# Side-chain changes in a minibinder against a UPF0235 protein

The site on the UPF0235 protein ADN00_00080, from Chloroflexota, poses a mixed chemical problem. Its β-strands offer backbone groups for hydrogen bonding, while nonpolar side chains lie beside charged ones. A binder must cover the nonpolar surface without stranding the polar groups that it shields from water.

Target sequence: MKSNSPKFKDGKTGVALTVRVTPRSKKNEIVEILDDGTLKIRLTAPPLEGRANKVLIQFLAEVLSVSESRIDIVAGETGRNKLVTIEDMDAKDLQARISLALGVKKD

Starting minibinder, 88 residues: GLSLEELARLLLAKLRRAGIDPKSLRAREPAGEPGVYEISISLPDFEVRIRDFPARQIFTFPASRDKDARERAKLMLRIAYKFLQSLQ

Backbone model:
Amino acid sequence: MKSNSPKFKDGKTGVALTVRVTPRSKKNEIVEILDDGTLKIRLTAPPLEGRANKVLIQFLAEVLSVSESRIDIVAGETGRNKLVTIEDMDAKDLQARISLALGVKKD
Amino acid sequence: GLSLEELARLLLAKLRRAGIDPKSLRAREPAGEPGVYEISISLPDFEVRIRDFPARQIFTFPASRDKDARERAKLMLRIAYKFLQSLQ
């Protein structure tokens, strides 16, 4: 079902999602979607500011199959709860891509 | 808890203190989804929407190549995010 996105100057939209990051993990992975829609993510990066954020953007770009330039962290840059924006994506498309990423079956 | 009008008024006040003066800020309850709201914040050149509040907090905004518009949208999103987190 398509969401009814408002029209903007160039007809494009962006979407924001909340992310909770656990640094110093064994691998980069999406763990789960929390009850409020927050995406729980483990990252290998140390908790140093800038490094975890860079790794998060790289990981999300890979998982969601979008350019890193479309991803920005707009709140929580120094904390583990972050607000992330993705350009040229609506909420339905984001949900589908996250579901695909979580649907990679473990053996 | 806060009424929908009180929530809208408080958020508007926080935006104005940060130097953001929206043309309108509206909160509505979409038909068929009781207790779930959409908050729309309109400026002359873009609009930000927060959907499915409080069940989910999905934000939508214009994708713009204009750096100033992007920075204003980011500031609005940051303020709205912090406000909604303070409600729990």

The starting binder pairs its fourth strand with the target backbone at K12, G14 and A16, and rests its second helix against the neighboring strands. All structures and outcomes here are computed, and none is experimentally confirmed. Each mutant is compared with the parent, the best design so far. Residues belong to the binder unless assigned to the target.

## A63Y

A63, in strand 4, forms a backbone hydrogen bond with target K12 and contacts target K12 and T13. With A63Y, predicted binding is essentially unaffected. The tyrosine keeps these contacts and adds a hydrogen bond to target E87, which may only repay the cost of displacing water. The parent is unchanged.

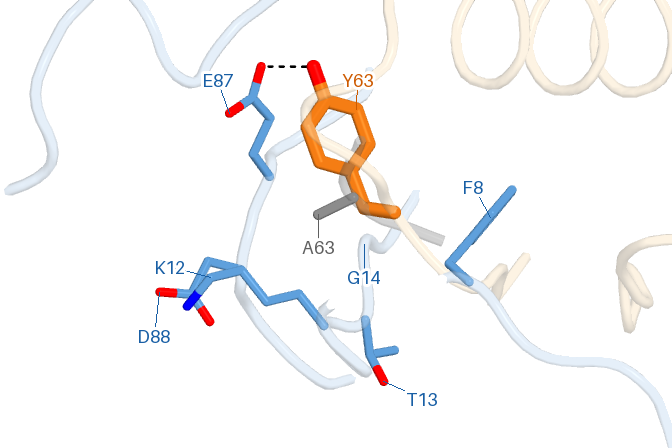
A63Y near target K12, T13 and E87, with the old side chain in gray, the new one in orange and target residues in blue. Throughout, dashed lines are the polar contacts of just the one model drawn; the description keeps to bonds found in a majority of the models.

## Y81W

Y81, in helix 2, lies against target T18, A75 and L83. The Y81W mutant outperforms the parent in predicted binding and replaces it. The indole hydrogen-bonds to target T18 and extends the contact to target G76, N81 and K82, so broader coverage with a polar anchor probably explains the gain. Elsewhere, Q85 gains a hydrogen bond to target N81, and E47 reaches target K7.

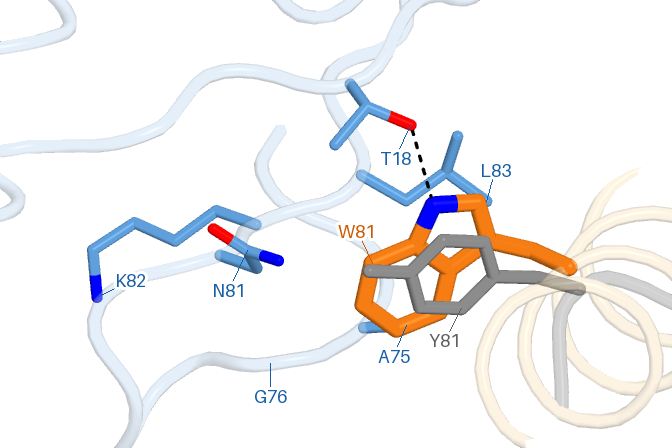
Y81W among target T18, A75, G76, N81, K82 and L83.

## R78Y

R78, also in helix 2, donates a hydrogen bond to the backbone of target V74. R78Y greatly weakens predicted binding and is dropped. The tyrosine rests on target A75 without making that bond, and F59 and E47 lose contact with target L83 and K7, respectively. A rigid ring probably cannot match arginine's reach to the backbone carbonyl.

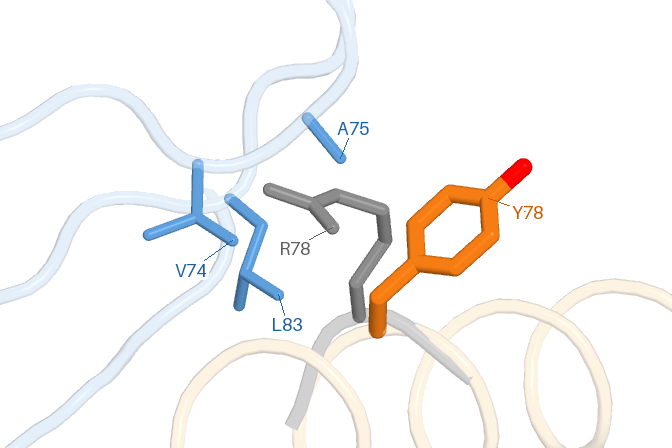
R78Y beside target V74, A75 and L83.

## E47P

E47, in strand 3, contacts target K7. For E47P, the computed verdict on binding is unfavorable, and the glutamate stays. The proline makes no lasting target contact. It removes a negative charge near the lysine and may also distort the strand.

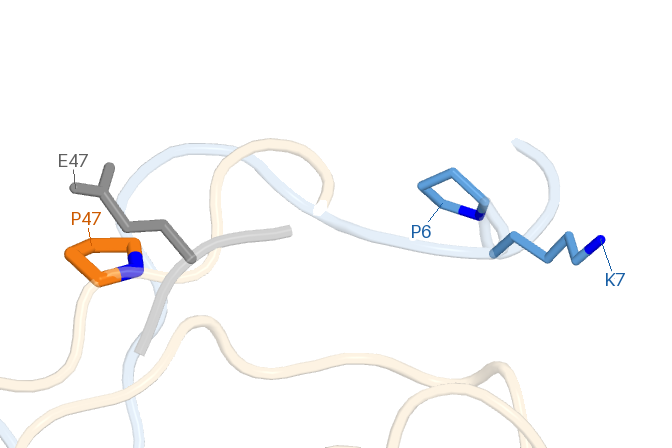
E47P near target P6 and K7.

## P62S

P62 sits in strand 4 against target F8. With P62S, predicted binding improves, and the mutant becomes the parent. The serine still touches target F8, while F61 gains contact with target T13 and R65 with target D10; I58 leaves target A91 and Q95. Relief of proline's backbone constraint plausibly lets the strand settle better.

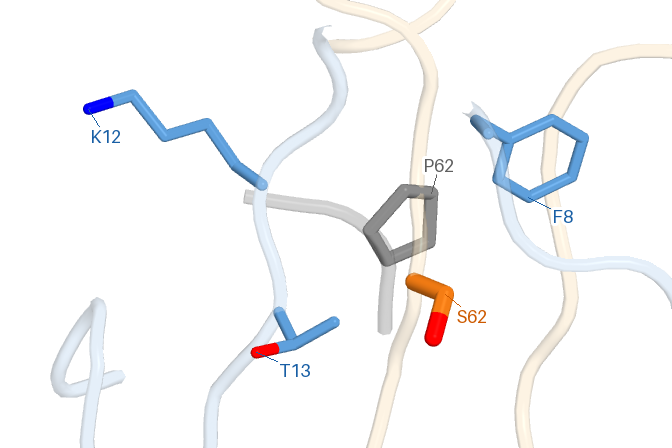
P62S with target F8, K12 and T13.

## L43F

L43, in strand 2, only grazes target F8. L43F has no appreciable effect on modelled binding and is not kept. Despite small contact shifts elsewhere, the phenylalanine is just as peripheral, which suggests that added bulk here has little to engage.

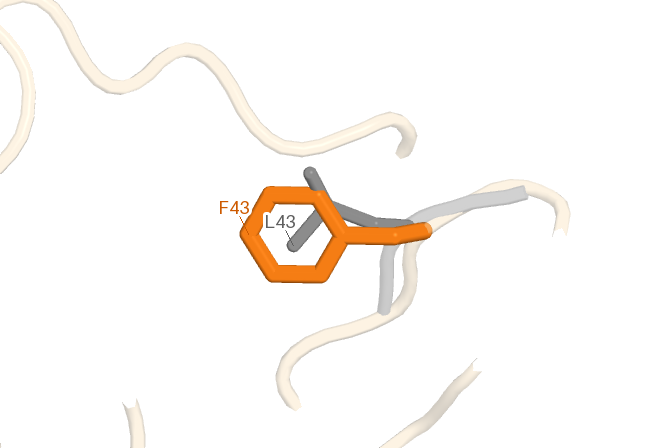
L43F, with no target residue close enough to be drawn.

## E47D

In the current parent, E47 makes only marginal contact with target F8. The E47D mutant underperforms the parent in predicted binding and is discarded. The shorter aspartate nevertheless contacts target K7 and F8 and forms a salt bridge with the lysine. The contacts do not explain the loss.

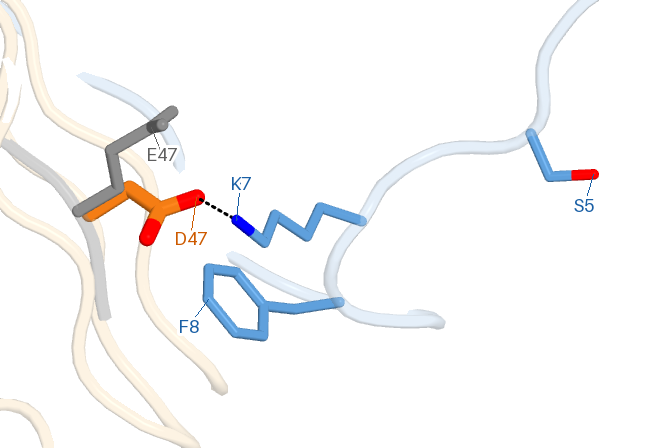
E47D near target S5, K7 and F8.

## F61Y+R65M

F61, in strand 4, pairs with the backbone of target G14 and covers target T13, V15 and T85. Loop residue R65 touches target D10 and G11, close to the like charge of target K12. For F61Y+R65M, the binding prediction is unfavorable, and neither mutation is kept.

The tyrosine preserves the ring's contacts, the methionine adds contact with target K12, and R56 loses target D36. Partly burying a hydroxyl or removing a positive charge near target D10 could be costly, but the pair does not separate these effects.

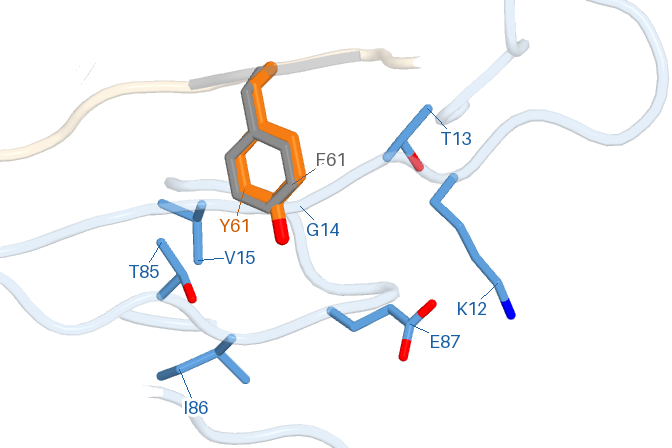
F61Y among target T13, G14, V15 and T85.

## Q57L+A63Y

Loop residue Q57 has no persistent target contact, while A63 pairs with the backbone of target K12. With Q57L+A63Y, modelled binding improves, and both mutations carry forward.

L57 forms a backbone hydrogen bond with target D36, and Y63 adds a hydrogen bond to target E87. I58 also meets target G37, and R70 forms a salt bridge with target D72. Extended backbone pairing may underlie the gain. The earlier neutral result for A63Y points toward Q57L or the combination, although that comparison involves a different parent.

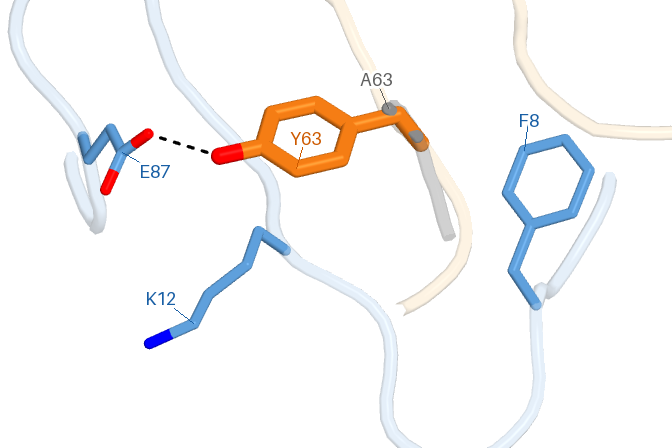
A63Y with target F8, K12 and E87.

## F46Y+S62L

F46, in strand 3, brushes target F8, and S62 lies against the same ring. F46Y+S62L leaves predicted binding about the same, so the parent stands. Both new residues meet target F8 much as before. Elsewhere, K74 gains a salt bridge to target E87, while Y63 loses its bond to that residue and R70 its bridge to target D72. These changes may cancel.

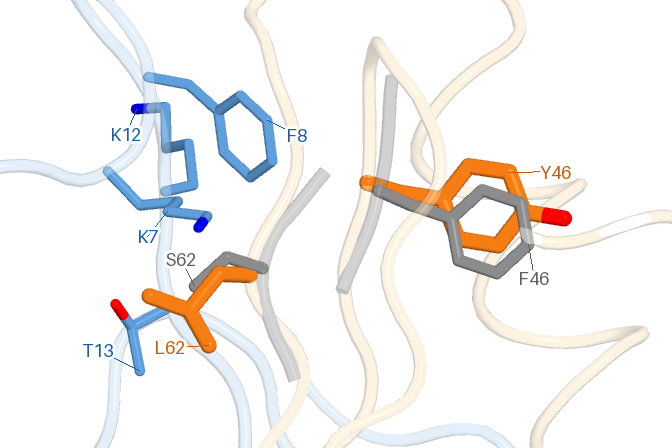
F46Y+S62L near target K7, F8, K12 and T13.

## F59Y

F59, in strand 4, pairs with the backbone of target A16 and contacts target A16 and L83. The F59Y mutant falls short of the parent in computed binding and is dropped. The local contacts survive, but L57 loses its bond to target D36, and I58 moves from target G37 to target A91 and Q95. Accommodating a hydroxyl at this nonpolar patch may displace the adjoining loop.

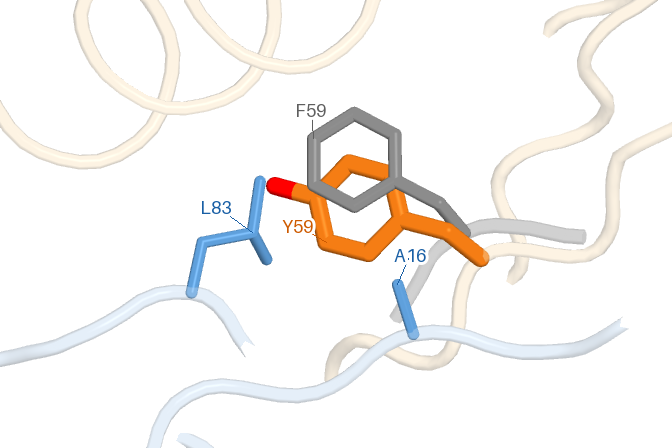
F59Y beside target A16 and L83.

## F59L+S64Q

F59 covers target A16 and L83, and loop residue S64 touches target F8. For F59L+S64Q, the predicted effect on binding is neutral, and the parent is retained. L59 keeps the backbone bond but loses the ring's packing, while Q64 only skims target F8 and G11. Unless the mutations offset each other, position 59 seems to need nonpolar character more than aromaticity.

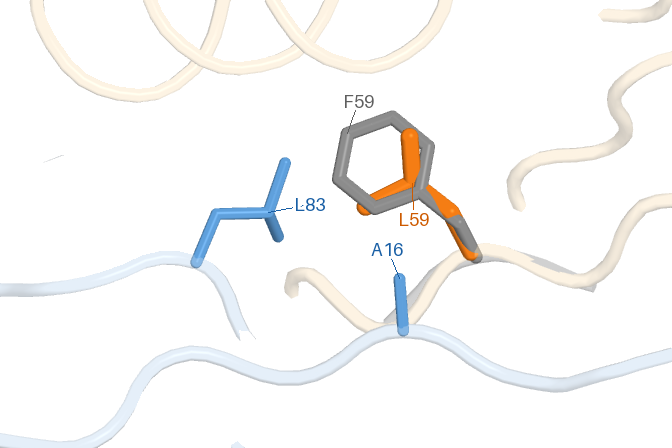
F59L beside target A16 and L83.

## L77D

L77, in helix 2, lightly touches target A16, L83 and T85. With L77D, predicted binding suffers severely, and the mutant is discarded. No reliable bound arrangement emerges, so new contacts cannot be assigned. A likely cause is the cost of stripping water from a carboxylate over a largely nonpolar surface.

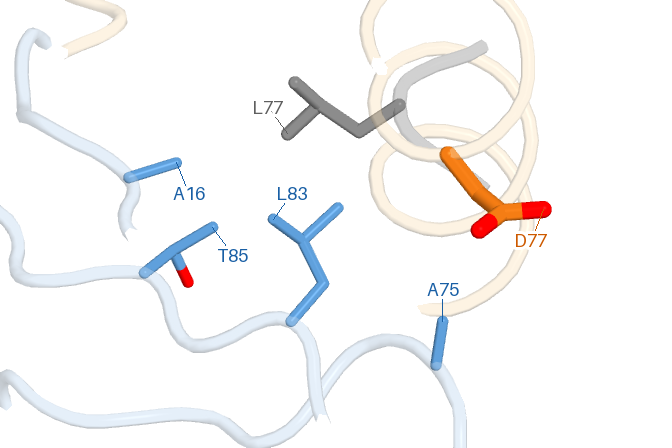
L77D with target A16, A75, L83 and T85.

## S62P+Y63A

This pair restores two starting residues in strand 4, where S62 contacts target F8 and Y63 hydrogen-bonds to target K12 and E87. The mutant underperforms the parent by a wide margin in predicted binding and is not kept.

The binder shifts on the target, losing both hydrogen bonds at position 63 and the one between L57 and target D36. The pairing at L57 therefore appears to depend on the strand further along, although neither reversal can be blamed alone.

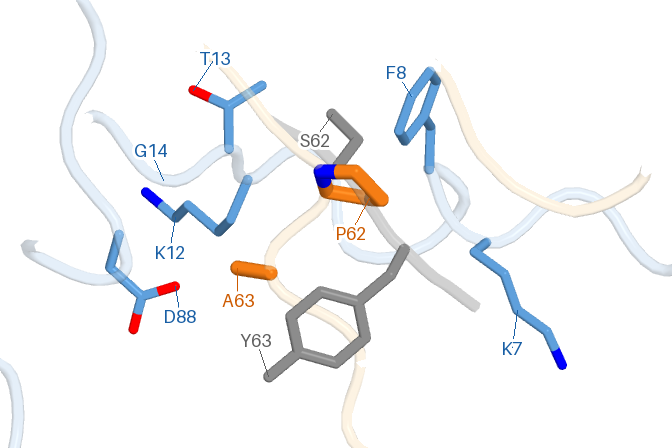
S62P+Y63A near target F8, K12 and T13, with the old binder laid onto the new pose.

## F46A+T60S

F46 grazes target F8, and T60, in strand 4, lightly touches target G14, V15 and A91. F46A+T60S improves predicted binding, and the mutant becomes the parent. Both smaller residues remain marginal contacts, but S62 now reaches target T13 and L77 settles onto target A16. Reduced bulk may allow closer seating, with each mutation's share unresolved.

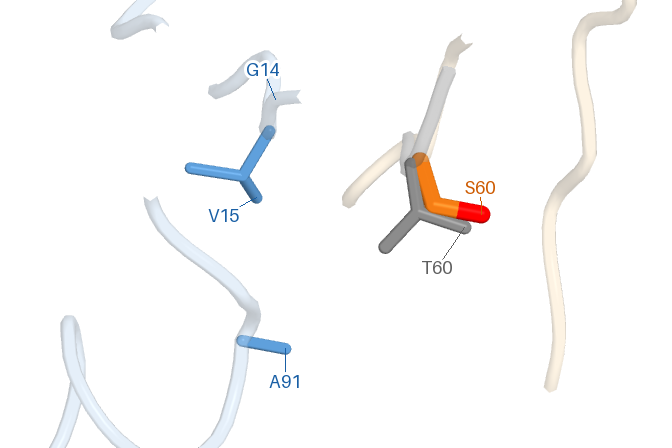
T60S near target G14, V15 and A91.

## S62W+Q85N

S62 contacts target F8 and T13, while Q85, in helix 2, brushes target T18 and N81. For S62W+Q85N, the computed verdict on binding is neutral, and the parent stays. The tryptophan adds contact with target K7, whereas the shorter asparagine has no stable target partner. The effects may offset each other, or both may be small.

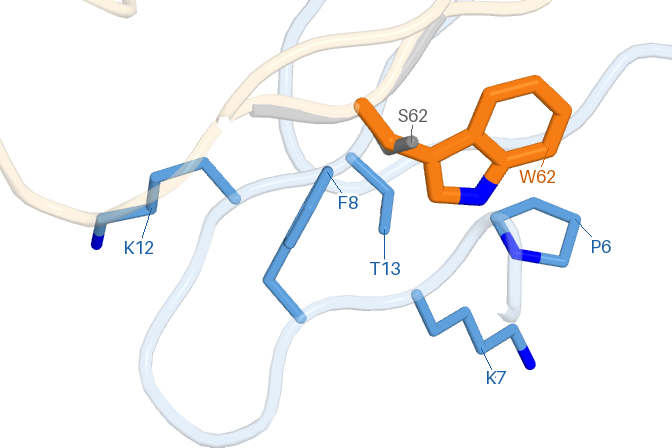
S62W near target K7, F8 and T13.

## Final design

The best design carries F46A+Q57L+T60S+P62S+A63Y+Y81W. Its predicted binding is far better than that of the starting binder, and its interface is modelled with confidence.

Final sequence: GLSLEELARLLLAKLRRAGIDPKSLRAREPAGEPGVYEISISLPDAEVRIRDFPARLIFSFSYSRDKDARERAKLMLRIAWKFLQSLQ

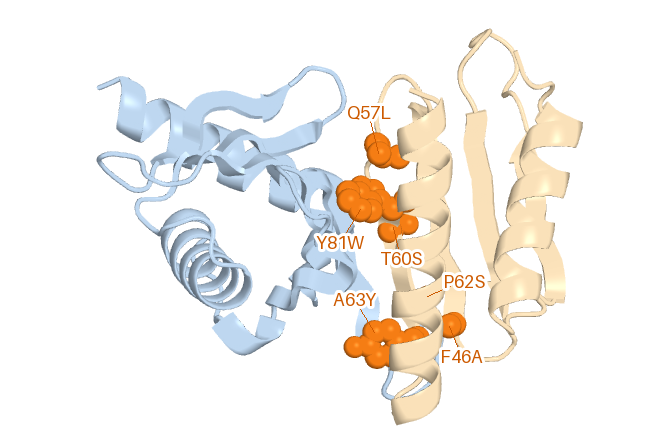
The final complex, with the target in pale blue, the binder in pale orange and side chains that differ from the start as orange spheres.

## What the target wants from a binder

The predictions favor backbone pairing from binder positions 57, 59, 61 and 63 to target D36, A16, G14 and K12, respectively. Along this segment they favor L57 together with Y63, a nonpolar residue at 59 and the retained phenylalanine at 61. Serine is preferred to proline at 62, where leucine and tryptophan are also tolerated in double mutants. Small residues at 46 and 60 are favored as a pair.

On helix 2, the predictions favor tryptophan at 81 for broad coverage and a bond to target T18, arginine at 78 to reach the backbone of target V74, and nonpolar leucine at 77. The best design also pairs R70 and K74 with target D72, and E47 with target K7.

They disfavor aspartate at 77, tyrosine at 78 or 59, proline or aspartate at 47, and the pairs F61Y+R65M and S62P+Y63A. Extra bulk around target F8 brings no predicted benefit.